# Side-chain swaps in a minibinder against RNA pyrophosphohydrolase

The target was RNA pyrophosphohydrolase from Pseudomonadota.

Target sequence: MDNLEYRSGVGIMLLNKDNLVFAACRNDMKEEAWQMPQGGLEAKETPEVGVLRELEEETGIPPRMVAIISHTKEWLTYDFPADLQASFFKNKYRGQRQLWFLARYLGRDEDININTDKPEFRAWKWVEPKQLPDLIVAFKKPLYEKILSEFSASL

Starting binder: MKLTKDEKRDVLKNRVEAILNGEPPEDGLSFAEAFDEFLKDSSSEDRKEFFDEVEEFVERAFIGR

Structure prediction before any mutation:
Amino acid sequence: MDNLEYRSGVGIMLLNKDNLVFAACRNDMKEEAWQMPQGGLEAKETPEVGVLRELEEETGIPPRMVAIISHTKEWLTYDFPADLQASFFKNKYRGQRQLWFLARYLGRDEDININTDKPEFRAWKWVEPKQLPDLIVAFKKPLYEKILSEFSASL
Amino acid sequence: MKLTKDEKRDVLKNRVEAILNGEPPEDGLSFAEAFDEFLKDSSSEDRKEFFDEVEEFVERAFIGR
């Protein structure tokens, strides 16, 4: 968990057989913001283990239904908005660094269940990858553009 | 006028959401200043509860679970 200035996390670009990407709408925001699954790494957890754990926790998709294809070459960083950074985390962290995974979903749409023990999402859908930067909350748009760029040969 | 806990939570979360969407509030206050002003008549227990709830909301937006 402790990085000098960034908290460590993971995310997953999950493709179905038609190369559409899994996106989900947070249940705690008033405005719609569609995001790919993501979460923080636990102590001593490898990124691959962590991303599959986060995916299952958020969507009910078990690791056996996921074939990891690749991950981003480097950790991708983003800073917290300065106003929020000053108010939260006691100025310990500038933002988050994330390793992103590209993966193939091997299951059926009926096997996806966002109604988990602690639901994070209220809806999900498959979207064209190029739509994602315009669907995510504004401060994450550059991050999503970078993810798409890194995985562009596989999309 | 006294707001319910739910209304106070919504006001604070709406402010965070506006910041995340690149539409910072026009009143010229930082989040900390707005929090303190909005909750100045609240008990220390309520202020901590609201701060913890908003912090969790911020963490989900930036980090995920």

All structures and outcomes here were predicted by computer, not measured in a laboratory.

## Round 1: R60L

Binder Arg60, in helix 3, formed a salt bridge with target Asp28 and hydrogen bonds with Arg26, Asn27 and Glu120. The swap to leucine left predicted affinity about level, so the starting design remained the template, the best design so far. Leu60 kept only the bond from its backbone to Arg26, suggesting that the arginine side chain added little overall.

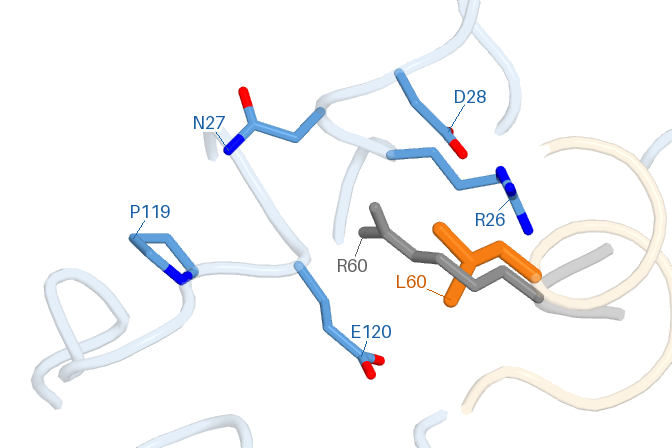
R60L near target Arg26, Asp28 and Glu120, with the old side chain gray, the new one orange and target residues blue. These views use one predicted model apiece and draw its polar contacts as dashes; the text goes by what most predictions agree on, which may be fewer bonds.

## Round 2: R60W and R65E

Binder Arg60, the partner of target Asp28, became tryptophan, while Arg65, which grazed target Glu54, Lys118 and Glu120, became glutamate. The pair was predicted to be tolerated, without gain, and was not kept. Trp60 lay against target Arg26, Asp28 and Met29. Glu65 formed a salt bridge with target Arg7, a benefit perhaps offset by repulsion from Glu54.

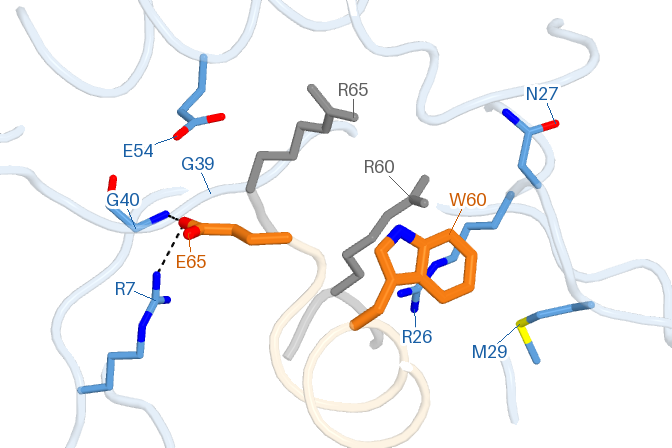
R60W and R65E with target Arg7, Arg26, Met29 and Glu54.

## Round 3: G22S and V58E

Binder Gly22 skimmed target Ala138, and Val58 rested against target Phe88 and Phe89. Serine and glutamate in their places brought a large predicted loss, with no reliable binding pose. Pressing a charge against aromatic rings was a plausible cause, although neither swap was tested alone.

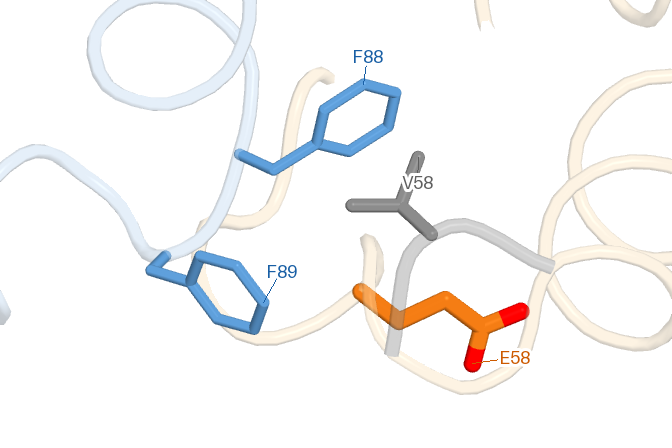
V58E, overlaid on the template's pose, beside target Phe88 and Phe89.

## Round 4: N21Y, S30A, F31H and F62L

Of the binder residues replaced, Asn21 and Ser30 hardly reached the target, Phe31 met target Asp83 and Phe88, and Phe62 sat among target Phe80, Pro81, Leu84 and Phe139. The modelled interface deteriorated sharply. No trustworthy pose emerged, and the damage could not be assigned to any one swap.

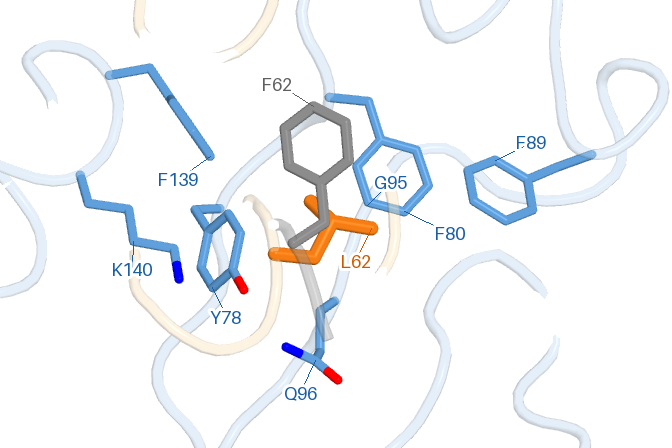
F62L, overlaid on the template's pose, with target Tyr78, Phe80, Phe89 and Phe139.

## Round 5: R60K

Lysine replaced binder Arg60, preserving the positive charge that faced target Asp28. Predicted affinity hardly moved, and the template stayed. Like leucine, Lys60 retained only its backbone bond to target Arg26, further evidence that the salt bridge was dispensable.

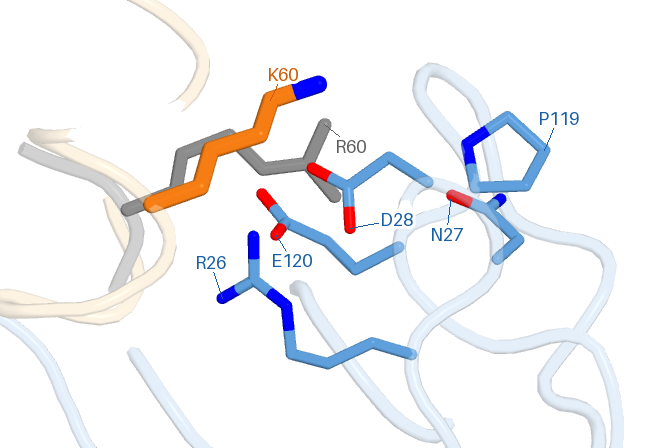
R60K beside target Arg26, Asn27, Asp28 and Glu120.

## Round 6: N21E and F57R

Binder Asn21, at the fringe of the interface, became glutamate, and Phe57, which leaned on target Asp28 and Met29, became arginine. Together they were predicted to destabilize the complex. The binder could not be placed reliably, so either new charge, or the missing ring, might have been responsible.

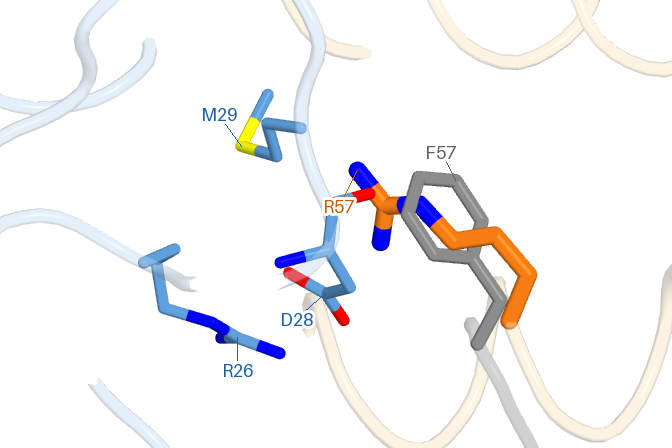
F57R near target Arg26, Asp28 and Met29.

## Round 7: F62L

This time binder Phe62, nestled against target Phe80, Pro81, Leu84 and Phe139, became leucine on its own. Predicted affinity rose, and the variant became the template. Leu62 touched target Phe80, Phe89 and Phe139, with backbone hydrogen bonds to Tyr78 and Gln96, while binder Ile63 also reached Phe80. The smaller, branched side chain probably fitted this aromatic pocket better. By inference, the loss in round 4 involved the other swaps.

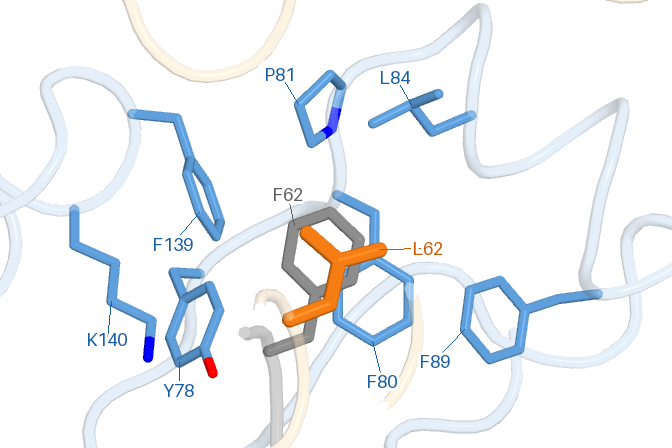
F62L among target Phe80, Leu84, Phe89 and Phe139.

## Round 8: I19H and F57N

Histidine replaced binder Ile19, which touched target Leu84, and asparagine replaced Phe57, next to target Asp28 and Met29. The combination was predicted to be severely damaging. There was no dependable pose to inspect, but trading hydrophobic side chains for polar ones may have weakened the packing.

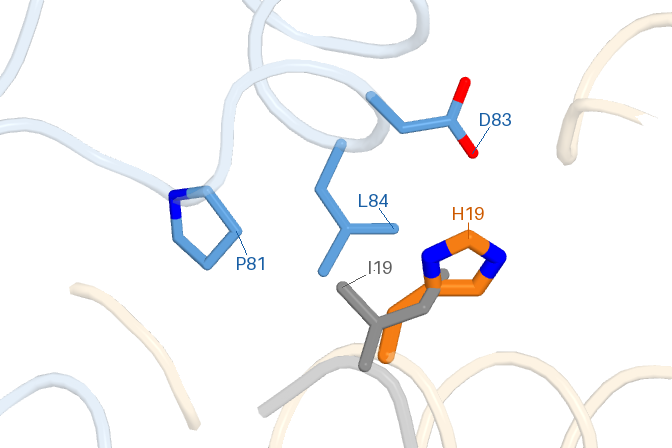
I19H near target Pro81, Asp83 and Leu84.

## Round 9: E17D and A61K

Binder Glu17, in helix 1, lay along target Met29 and hydrogen-bonded to the backbone of Lys30 and Glu31. Binder Ala61 bonded through its backbone to target Lys140. With aspartate and lysine substituted, predicted affinity fell steeply. Asp17 made no lasting contact, probably being too short, while Lys61 met target Met29 and lost the Lys140 bond. Either swap could have contributed.

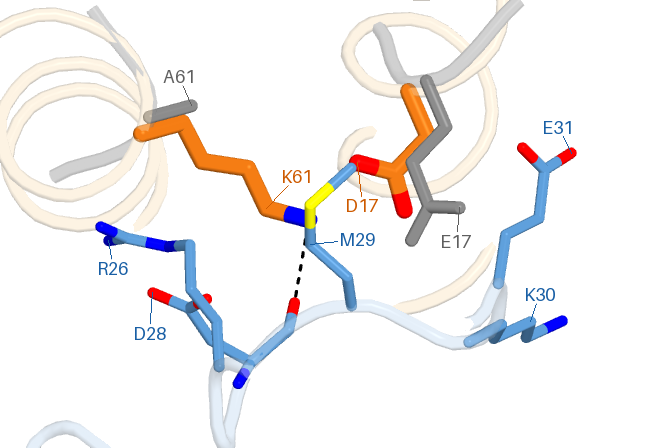
A61K and E17D with target Met29, Lys30 and Glu31.

## Round 10: E55A

Binder Glu55, resting on target Phe88, was trimmed to alanine. The modelled interface was about as good as before, and the template stood. Ala55 still reached the ring, so the carboxylate appeared unnecessary.

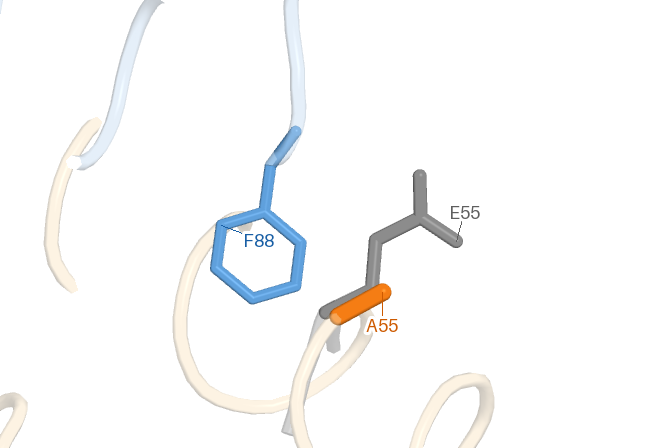
E55A beside target Phe88.

## Round 11: E17L, N21M, A61I and I63F

These swaps replaced binder Glu17, bonded to target Lys30 and Glu31; the peripheral Asn21; Ala61, bonded to target Lys140; and Ile63, against target Arg7, Phe80, Phe89 and Gln96. The set was predicted to be neutral and was not adopted.

Leu17 lost the glutamate's hydrogen bonds, but Met21 reached target Ala138 and Phe139, and Ile61 met target Arg26, Val137 and Phe139. Phe63 kept the isoleucine's packing partners. Added hydrophobic contact may have balanced the lost bonds.

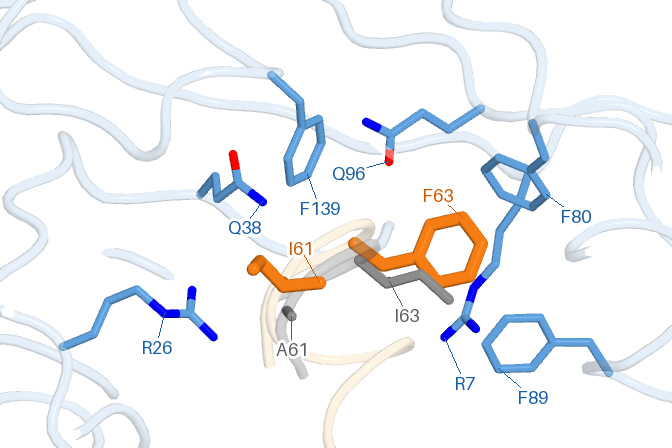
I63F and A61I with target Arg7, Arg26, Phe80 and Phe139.

## Round 12: E17D and F57M

Binder Glu17, bonded to target Lys30 and Glu31, was shortened again, while Phe57, against target Asp28 and Met29, became methionine. A predicted loss followed. Both new side chains only brushed the target. The echo of round 9 cast suspicion on aspartate's short reach, without isolating it.

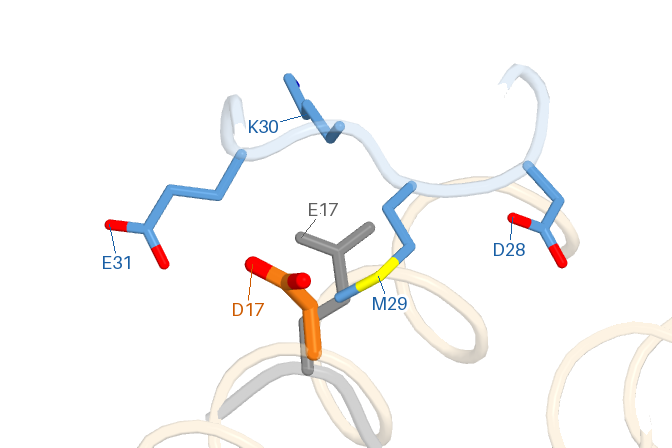
E17D near target Met29, Lys30 and Glu31.

## Round 13: G22E, S30T, F38L and F50V

Before these swaps, binder loop residues Gly22 and Ser30 grazed target Ala138 and Asp83, respectively, while binder Phe38 and Phe50 had no persistent target contact. The modelled interface improved, and all four changes entered the template. Glu22 settled against target Ala138 and Phe139, plausibly through its methylene groups. The others gained no contacts but might have adjusted the binder's fold, so the credit belonged to the group.

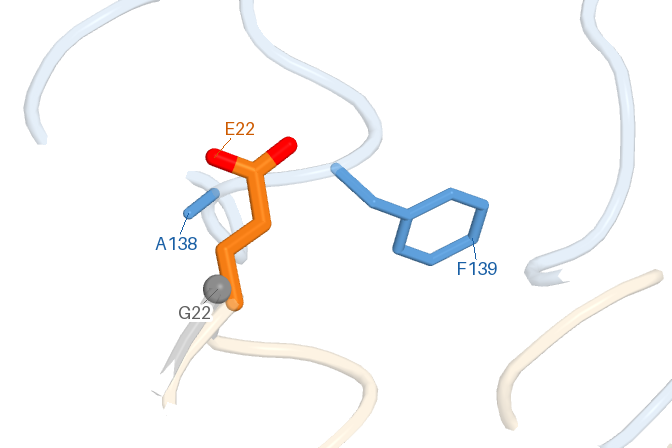
G22E beside target Ala138 and Phe139.

## Round 14: E22W and F57M

Tryptophan replaced binder Glu22 at target Ala138 and Phe139, and methionine replaced Phe57 at target Asp28 and Met29. The pair was predicted to stabilize the complex and was carried forward. Trp22 kept the glutamate's partners and added target Pro81, while binder Asn21 gained a hydrogen bond to the Ala138 backbone. Met57 held on to target Met29. The broad indole ring probably covered more nonpolar surface, though its effect was not separated from methionine's.

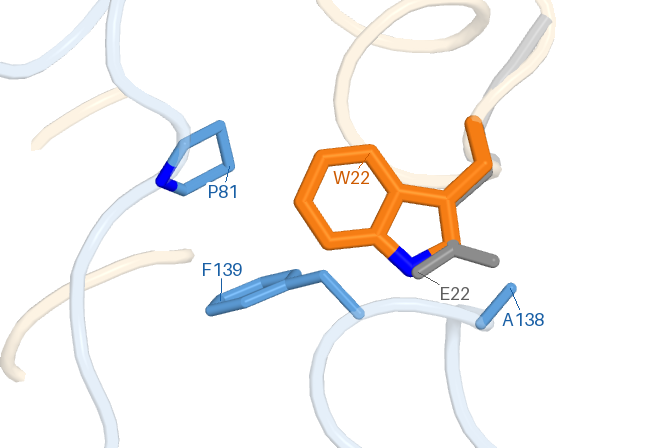
E22W with target Pro81, Ala138 and Phe139.

## Round 15: E17A, I19M, L20F and F51S

The swaps fell on binder Glu17, bonded to target Lys30 and Glu31; Ile19 and Leu20, both against target Leu84; and Phe51, against target Phe88. Predicted affinity dropped far below the template's. Met19 and Phe20 still touched Leu84, but Ala17 lost the hydrogen bonds and Ser51 lost Phe88. Those losses may have outweighed Phe20's added contact with target Met29 and Val137.

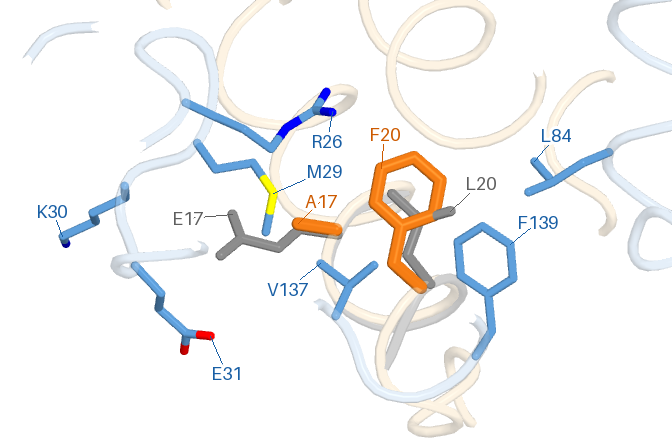
L20F and E17A with target Met29, Lys30, Leu84 and Phe139.

## Round 16: M57F and V58F

Binder Met57, touching target Met29, and Val58, touching target Leu84 and Phe88, both became phenylalanine. This was predicted to destabilize the complex greatly. Phe58 met target Leu84, Phe89 and Asn91, Phe57 found no stable partner, and binder Glu17 lost its hydrogen bonds. Since earlier templates had accommodated Phe57, bulk at position 58 was the likelier problem.

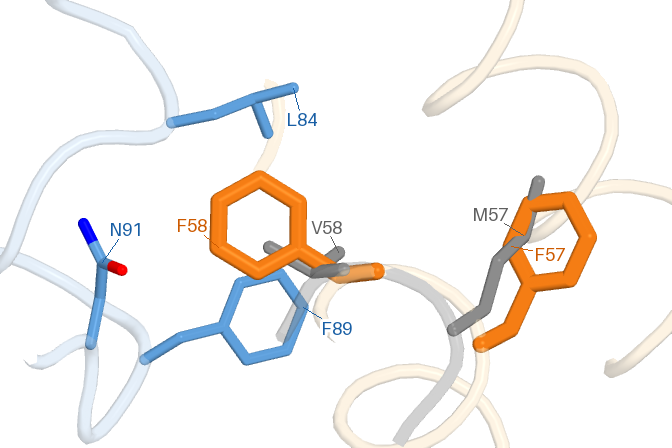
V58F and M57F near target Leu84, Phe89 and Asn91, with the old binder overlaid on the new pose.

## Round 17: W22G, V58F, A61L and L62Y

This round replaced binder Trp22, on target Pro81, Ala138 and Phe139; Val58, on target Leu84 and Phe88; Ala61, bonded to target Lys140; and Leu62, in the aromatic pocket. The predicted loss was large. Gly22 no longer engaged the target, whereas Phe58 and Tyr62 both touched target Phe80 and Leu61 reached target Met29. Removing the indole and crowding the pocket were both plausible causes.

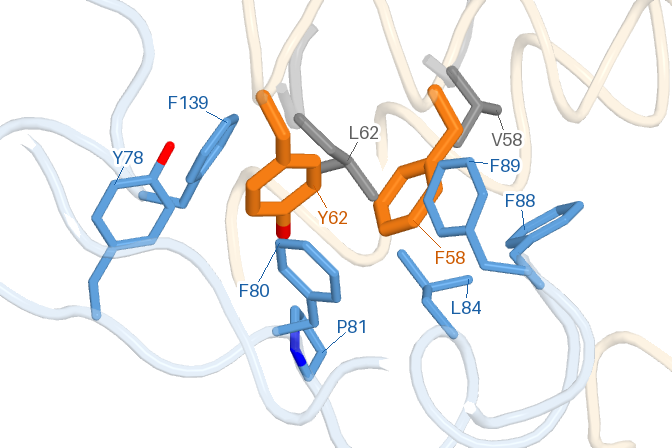
L62Y and V58F among target Tyr78, Phe80, Phe88 and Phe139.

## Round 18: E59V

Binder Glu59, by then only skimming target Phe89, became valine. The swap was predicted to be tolerated, with no advantage, and was not kept. Val59 was just as peripheral, which probably explained the indifference.

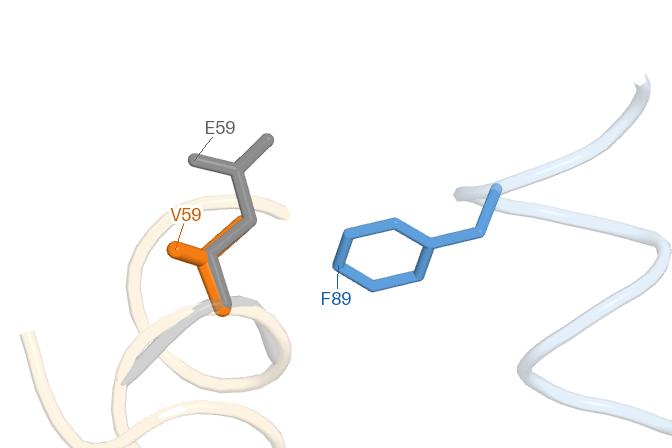
E59V beside target Phe89.

## The resulting design and what the predictions favored

The best design was the template from round 14, which carried G22W, S30T, F38L, F50V, F57M and F62L relative to the start. Its interface was modelled with confidence, and its overall predicted gain was large.

Final binder: MKLTKDEKRDVLKNRVEAILNWEPPEDGLTFAEAFDELLKDSSSEDRKEVFDEVEEMVERALIGR

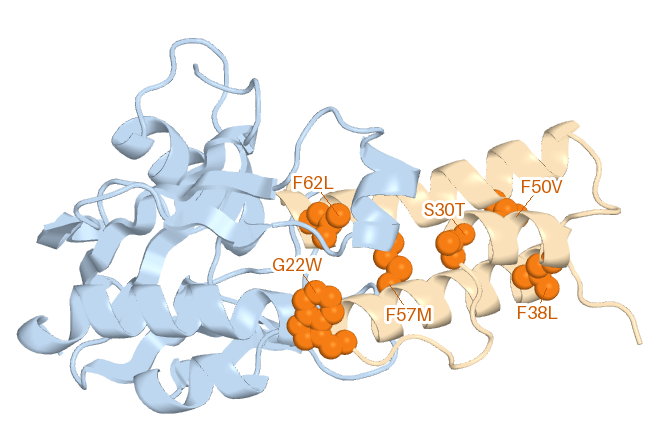
The final complex, with the target pale blue, the binder pale orange and side chains that differ from the start as orange spheres.

The predictions favored well-fitted hydrophobic side chains over the target's Phe80, Leu84, Phe88, Phe89 and Phe139. On the binder, that meant leucine rather than phenylalanine at 62, the only gain traced to a single swap, and a compact valine at 58. Ile19, Leu20, Phe31, Phe51 and Ile63 supplied further packing. Combined swaps also supported tryptophan at 22, methionine or phenylalanine at 57, and a glutamate at 17 long enough to reach the target's backbone.

Binder positions 55, 59 and 60 tolerated the replacements tried. The predictions disfavored designs with charge or bulk at 58, polar residues at 19 or 57, aspartate or alanine at 17, or lysine at 61, although each of these warnings came from swaps made in combination.